Reshaping a minibinder against a CheX-like protein

The target is a chemotaxis phosphatase CheX-like domain-containing protein from Acidobacterium, possibly a single domain of it, and the binder has 87 residues. All structures and all gains or losses in binding described here come from computation, with no experimental confirmation.

Target sequence: MKWRKCWESHMPERNTERNYDQMFAEAVGSVLETMFFTAPLGLAEEGSGGACMGARVAFRGSPSGQVRLCLSEASAQLLAAGFLGEDEESLSPEQTGLVVCELANMLCGSLLSQLESQEHFDLATPQLDQDAPPPPEQAPVAAQSFELENGVLHVSLYLESAA

Starting design: MSLKDMMREVHRRYLLEFLEIRREVKDDQELNRLLNELIEFFQDMYKNLDDDDEEAFDKFKEEFEKRVDEIEEELEEYHKRKKKRKR

Modelled complex:
Amino acid sequence: MKWRKCWESHMPERNTERNYDQMFAEAVGSVLETMFFTAPLGLAEEGSGGACMGARVAFRGSPSGQVRLCLSEASAQLLAAGFLGEDEESLSPEQTGLVVCELANMLCGSLLSQLESQEHFDLATPQLDQDAPPPPEQAPVAAQSFELENGVLHVSLYLESAA
Amino acid sequence: MSLKDMMREVHRRYLLEFLEIRREVKDDQELNRLLNELIEFFQDMYKNLDDDDEEAFDKFKEEFEKRVDEIEEELEEYHKRKKKRKR
Repeated sequence: MKWRKCWESHMPERNTERNYDQMFAEAVGSVLETMFFTAPLGLAEEGSGGACMGARVAFRGSPSGQVRLCLSEASAQLLAAGFLGEDEESLSPEQTGLVVCELANMLCGSLLSQLESQEHFDLATPQLDQDAPPPPEQAPVAAQSFELENGVLHVSLYLESAA
Repeated sequence: MSLKDMMREVHRRYLLEFLEIRREVKDDQELNRLLNELIEFFQDMYKNLDDDDEEAFDKFKEEFEKRVDEIEEELEEYHKRKKKRKR
């Protein structure tokens, strides 16, 4: 019991530094496993080239901001097939887009619950990048890429400055 | 068509409808909560449903119909509220 007081005085503060890499890994791992029946293969060193699908979810709270994701068409089709229980070749671009939006919704919810577990956030409807405002000019507070079976999933978190 | 094939078709069709409803009801937290629960229910049941287990299929159908009825009722109330506010 004495070590608890020593622990508090000699350990970093409870929120010494946010471990965004761990937050992203937990969010992506949990969402993909429970809802898409798959798992990331690991961290990716760089994003993939070629056609890219993206979506974003804005949120309001303390803090406000947005989550954005980007992935190859191949990864989007694979994830959509898993989510819907379908073969990849039977999916339309519209169906794939709906699922990519839902992935963004789930990732945003997961990340925010880890960021401020006791804070209430109001999430806006997910939007594909073609329907959304451009990303903020400032850099994201965190971003991570994950290797998937058919490409790379990139996730970014943007936080707004306090007004 | 096997039981699994029928379940796959039902699963896909209704999930797509639920995702469309989420786009429509972005401003209603209760409907979004019900949708989250329904999507989770679908994914859990689909993952665990055995092809040859007719009893599990009947239970799934019964619970599914109950949840869909709940969402349809809330969606009807949502549209009534939106009509009144738009006037």

The binder meets the target with two helices. On helix 1, H11, L15 and L16 gather around target L84, while L19 rests against target L98, V99 and E102. Binder R12 and R22 form salt bridges with target E86 and E102, respectively. From helix 2, I39 touches target F83, and Q43 hydrogen-bonds to the backbone of target M35 and F83. Each step mutates the best design so far, called the reference, and is compared with it.

Step 1. R8K is predicted to boost binding. The arginine on helix 1 leans against target G85, whereas the lysine keeps the charge but finds no lasting partner. In the binder's loop, K26 leaves target T125, while D27 hydrogen-bonds to it and touches target A124. The gain may come from this distant adjustment, and R8K enters the reference.

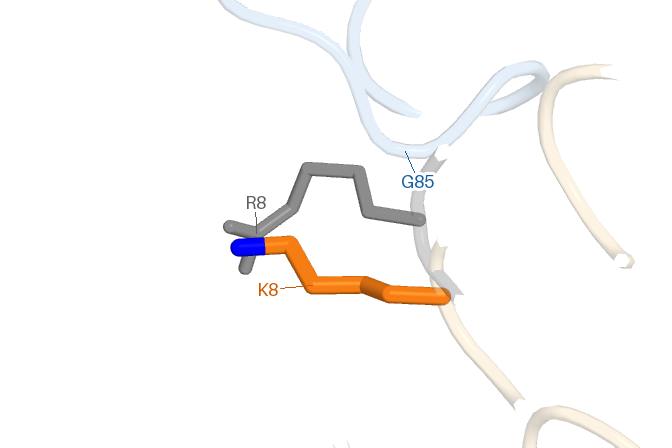
R8K near target G85, with the old side chain in gray, the new one in orange and target residues in blue. The close-ups each come from a single predicted structure, whose polar contacts are dashed; the text goes by what most predictions agree on, which may be fewer bonds.

Step 2. L19R is predicted to diminish binding sharply. The leucine on helix 1 lies against target L98, V99 and E102, and with arginine the binder cannot be placed reliably. Although the glutamate offers an opposite charge, a long, charged side chain probably suits the neighboring hydrocarbon surface poorly. L19 stays.

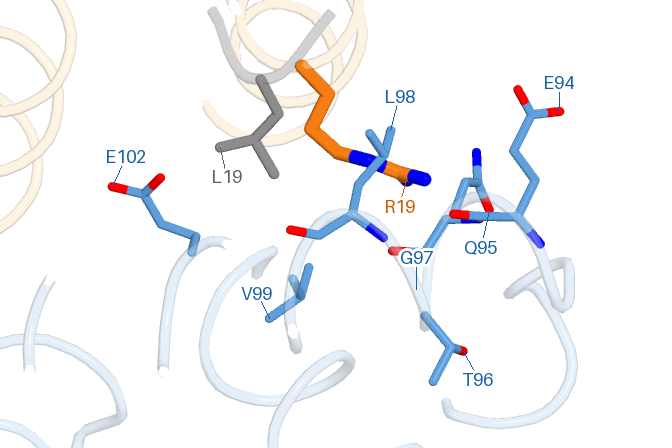
L19R laid onto the earlier pose, near target L98, V99 and E102.

Step 3. With V25A, the prediction is a boost in binding. This loop valine has no stable contact with the target, and the alanine only grazes target T125. Binder H11 and D27 each give up a hydrogen bond, and K47 loosens from target F37, so the contacts do not explain the gain. V25A is carried forward.

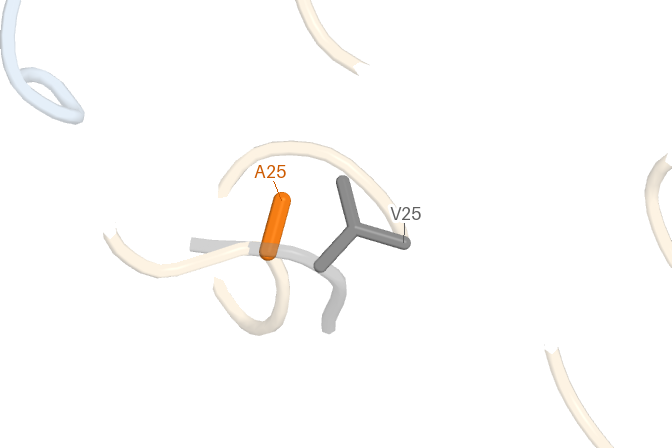
V25A, with no target residue near enough to be drawn.

Step 4. Together, I39K/Q43W are predicted to diminish binding severely. In the reference, these helix 2 residues both touch target F83, and Q43 also bonds to the target backbone. The variant has no dependable binding pose. A charge beside an aromatic ring and a bulky indole in place of an amide could each be responsible, and neither mutation is kept.

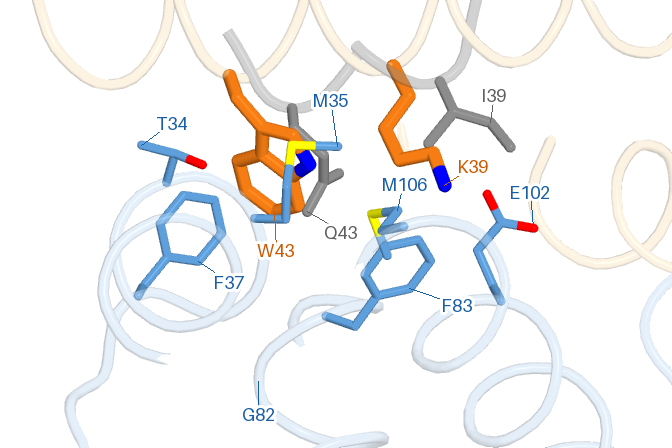
I39K/Q43W laid onto the earlier pose, near target M35, F37, F83 and M106.

Step 5. R23F/Q29R leaves predicted binding about the same. On helix 1, position 23 trades a salt bridge with target E94 for contact with target C101 and T125, while staying on target L98. On helix 2, position 29 exchanges a hydrogen bond to the backbone of target L123 for a salt bridge with target D122. Gains and losses may cancel, and the reference is unchanged.

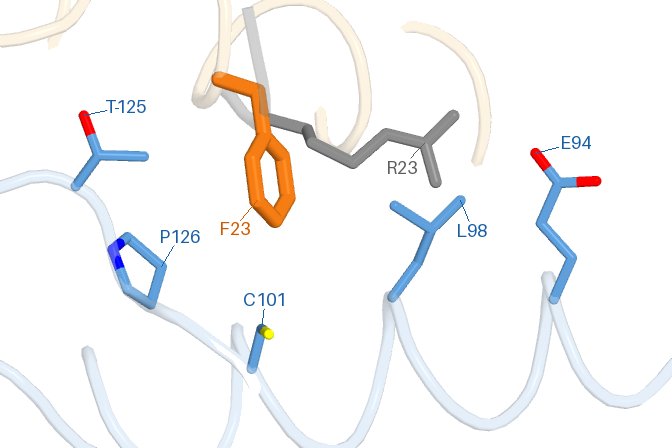
R23F with target E94, L98, C101 and T125.

Step 6. Q43F is predicted to diminish binding greatly. The glutamine sits among target M35, F37 and F83, and the model finds no trustworthy pose once it is replaced. A phenyl ring might seem to suit those neighbors, but it cannot hydrogen-bond to the backbone of target M35 and F83, which this arrangement appears to require. The reference keeps Q43.

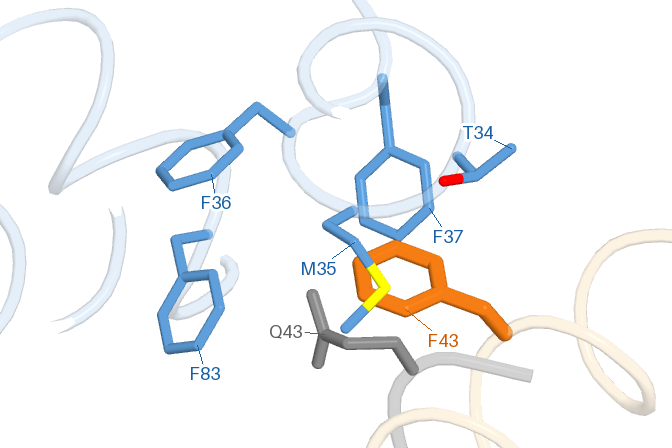
Q43F laid onto the earlier pose, near target M35, F37 and F83.

Step 7. For R12Q, predicted binding is essentially unchanged. The salt bridge from helix 1 to target E86 becomes a hydrogen bond, and binder K47 settles against target F37. A neutral polar group seems to serve here as well as a charge, but with no advantage the mutation is dropped.

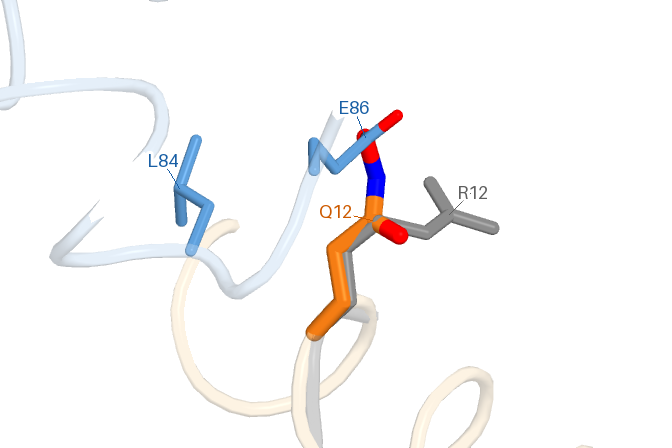
R12Q with target L84 and E86.

Step 8. L19T is predicted to diminish binding by a wide margin. Threonine still reaches target L98 but loses target V99 and E102. It is shorter than leucine and brings a hydroxyl to a largely nonpolar patch, and either feature could be costly. The leucine remains.

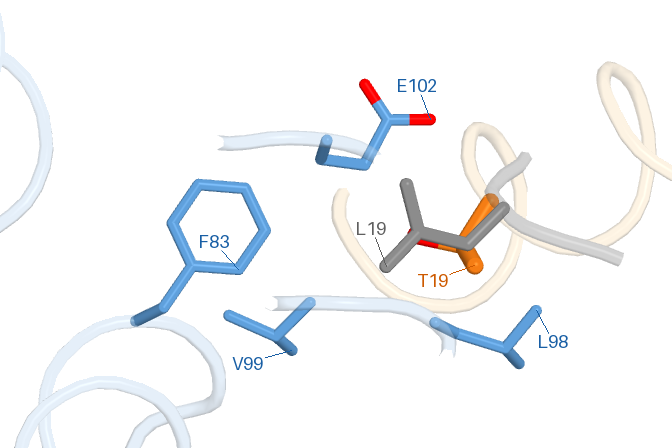
L19T with target F83, L98, V99 and E102.

Step 9. K47I makes no appreciable difference to predicted binding. The lysine on helix 2 only brushes target F37, and the isoleucine makes no persistent contact. Added hydrophobicity probably earns little where there is nothing to bury it against, and the mutation is set aside.

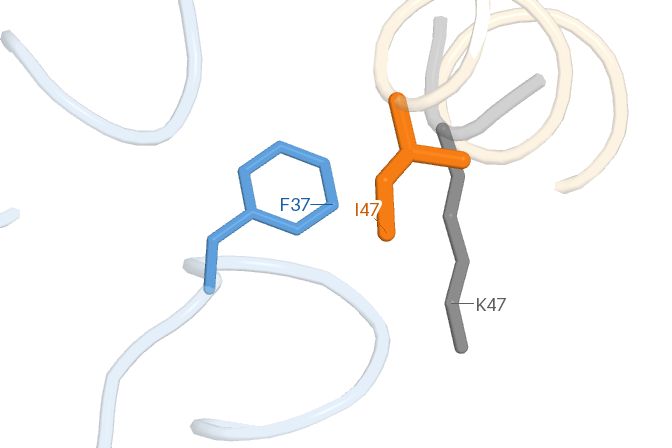
K47I near target F37.

Step 10. Binding is predicted to diminish with L16F. The leucine on helix 1 touches target L84 and Q95, but the ring keeps only L84. Binder H11 meanwhile picks up target F37 and the backbone of target M35 and F83, suggesting that the larger side chain nudges the helix into a less favorable position. L16 is retained.

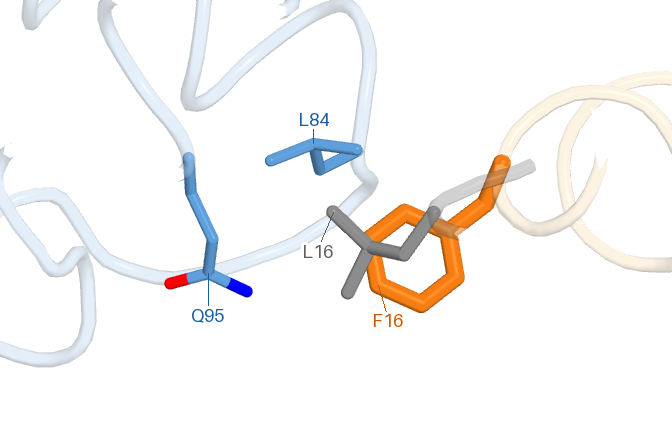
L16F with target L84 and Q95.

Step 11. The pair L19I/N32Q is predicted to diminish binding. Isoleucine keeps target L98 and E102 but swaps target V99 for F83. On helix 2, N32 only skims target L123 and T125, while the longer glutamine hydrogen-bonds to T125. A new hydrogen bond thus need not mean a better design, though the loss cannot be assigned to either mutation. Both are discarded.

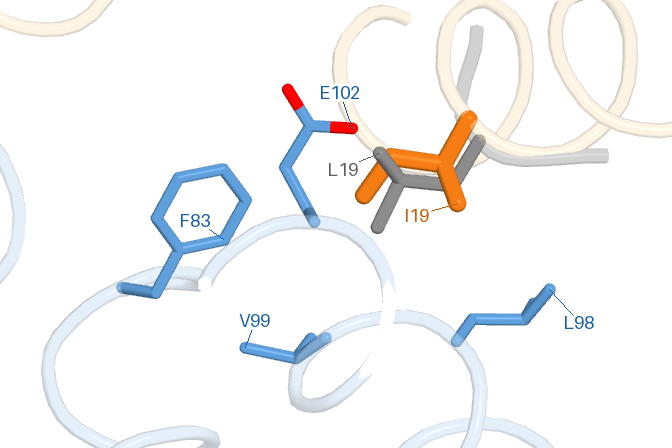
L19I with target F83, L98, V99 and E102.

Step 12. Q43E is predicted to diminish binding heavily. Glutamate has nearly the shape of glutamine, yet it keeps only the contact with target M35, losing target F37, F83 and the backbone hydrogen bonds. A carboxylate cannot donate to backbone carbonyls and is costly to bury, which plausibly outweighs a new bond from binder N32 to the backbone of target L123. The reference stands.

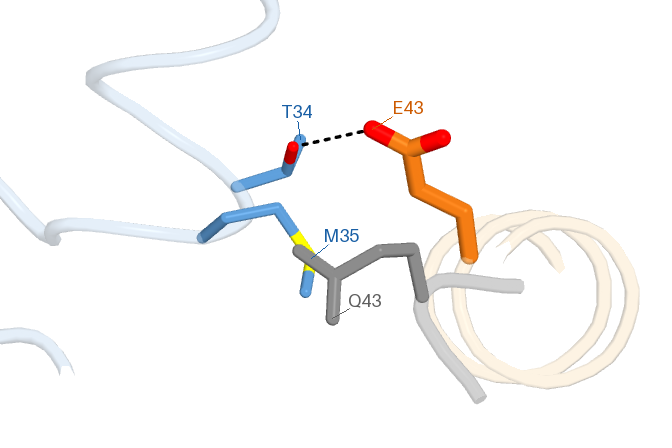
Q43E near target T34 and M35, with the old binder laid onto the new pose.

Step 13. For R23F/N32L, the model predicts greatly diminished binding. F23 loses the salt bridge with target E94 and touches only target L98, without the wider contacts seen in step 5. L32 has just a glancing contact with target L123. Because R23F was tolerated alongside Q29R, suspicion falls on losing the polar N32, but no variant tests that alone. Neither mutation is adopted.

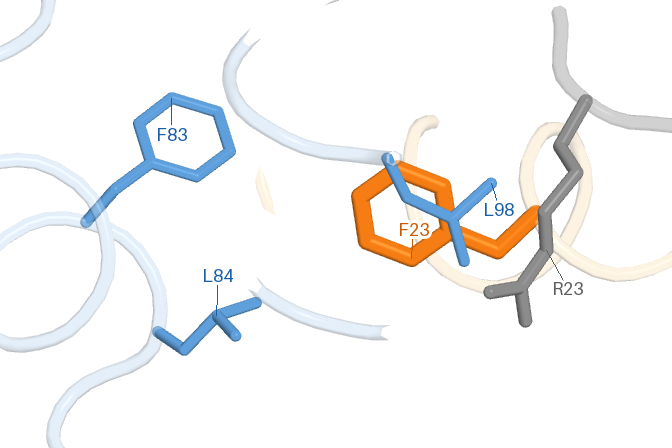
R23F near target F83, L84 and L98, with the old binder laid onto the new pose.

Step 14. L15N is predicted to boost binding. The leucine on helix 1 rests on target F83 and L84, whereas the asparagine stays against F83 and hydrogen-bonds to its backbone. Near the end of a helix, as here on the target, backbone carbonyls often lack partners, so an amide can fit well. The binder also seems to shift: K8 reaches target T34, E9 target F37 and R12 target L84, while Q43 leaves target M35 and Y46 leaves target F37. This variant becomes the reference.

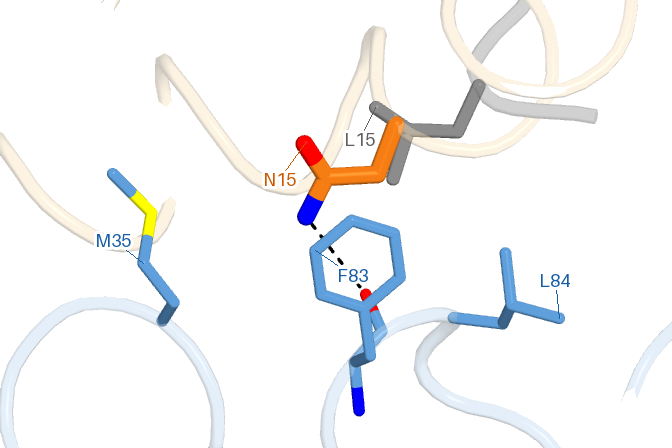
L15N with target M35, F83 and L84.

Step 15. Combining L19V/Q43F is predicted to boost binding. Valine gives up target V99 but keeps target F83, L98 and E102, and unlike threonine it is wholly nonpolar. In the current reference, Q43 hydrogen-bonds to target S30 and T34, and the ring that replaces it lies against target V31, T34 and M35. The contrast with step 6 may arise because position 43 now faces a different surface, with N15 bonding to the backbone of target F83 instead. Binder R22 also gains target P126, and N32 bonds to the backbone of target L123. Both mutations are kept, though their contributions cannot be separated.

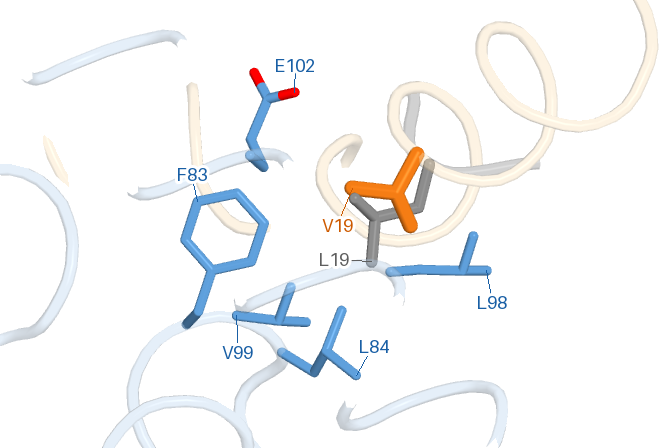
L19V with target F83, L98, V99 and E102.

Step 16. R12F/F41Y is predicted to diminish binding steeply. By now R12 lies along target F37, F83, L84 and G85 and hydrogen-bonds to the backbone of target G82. Phenylalanine loses both that bond and F83, and binder V19, R22 and N32 lose contacts too. Position 41 on helix 2 has no stable target contact in either form. R12F is the likelier cause, although F41Y could disturb the binder's own fold, and both are left out.

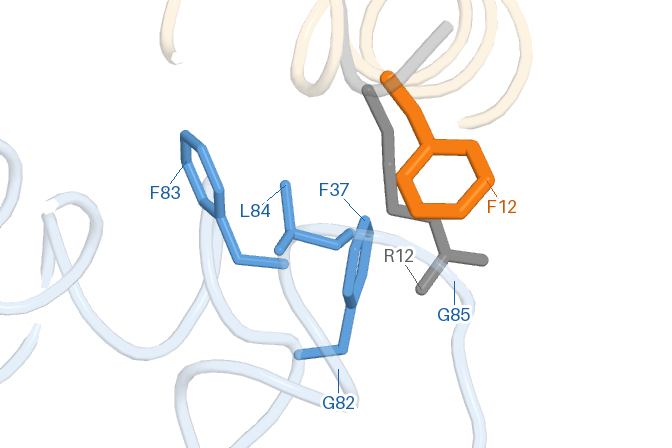
R12F with target F37, G82, F83, L84 and G85.

Step 17. With H11L, binding is predicted to diminish drastically. The histidine on helix 1 sits against target M35, and the leucine variant yields no reliable complex. Leucine usually pairs well with methionine, so this contact does not explain the result, though the flat shape or polarity of histidine may matter. H11 stays.

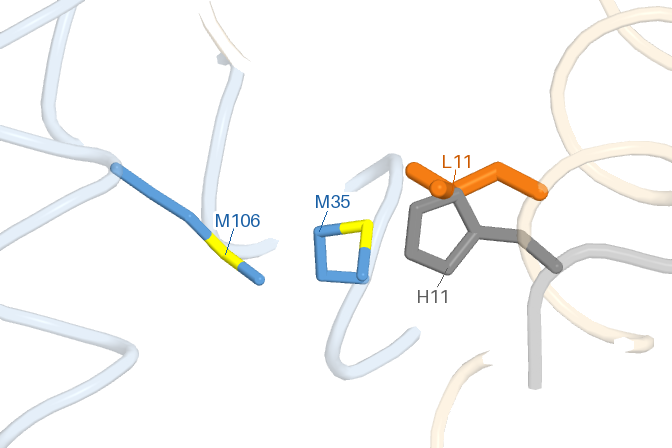
H11L laid onto the earlier pose, near target M35 and M106.

The best design overall is that of step 15, carrying R8K/L15N/L19V/V25A/Q43F. It is predicted to bind far better than the starting design, with a confidently modelled interface.

Final design: MSLKDMMKEVHRRYNLEFVEIRREAKDDQELNRLLNELIEFFFDMYKNLDDDDEEAFDKFKEEFEKRVDEIEEELEEYHKRKKKRKR

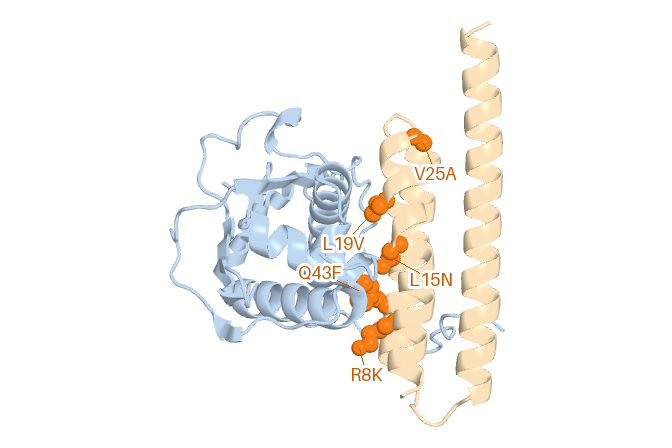
The final complex, with the target in pale blue, the binder in pale orange and side chains that differ from the start as orange spheres.

Against this target, the predictions favor nonpolar cover combined with hydrogen bonds to the backbone. On binder helix 1, that means a small amide at position 15 for the backbone of target F83, arginine at 12 for that of target G82, and histidine at 11 against target M35. They also favor leucine at 16 on target L84 and a compact nonpolar residue at 19 beside target F83 and L98. Binder K8 and R22 add modelled salt bridges to target E33 and E102, and the binder's loop does better with alanine than valine at 25.

On binder helix 2, I39 covers target M106, F42 covers target M35, and N32 and N36 hydrogen-bond to target L123 and N105. The preference at position 43 depends on context: glutamine while it faces the backbone of target M35 and F83, and phenylalanine, in company with N15 and V19, when it faces target V31, T34 and M35. The predictions argue against arginine or threonine at binder position 19, phenylalanine at 16, leucine at 11 and a negative charge at 43.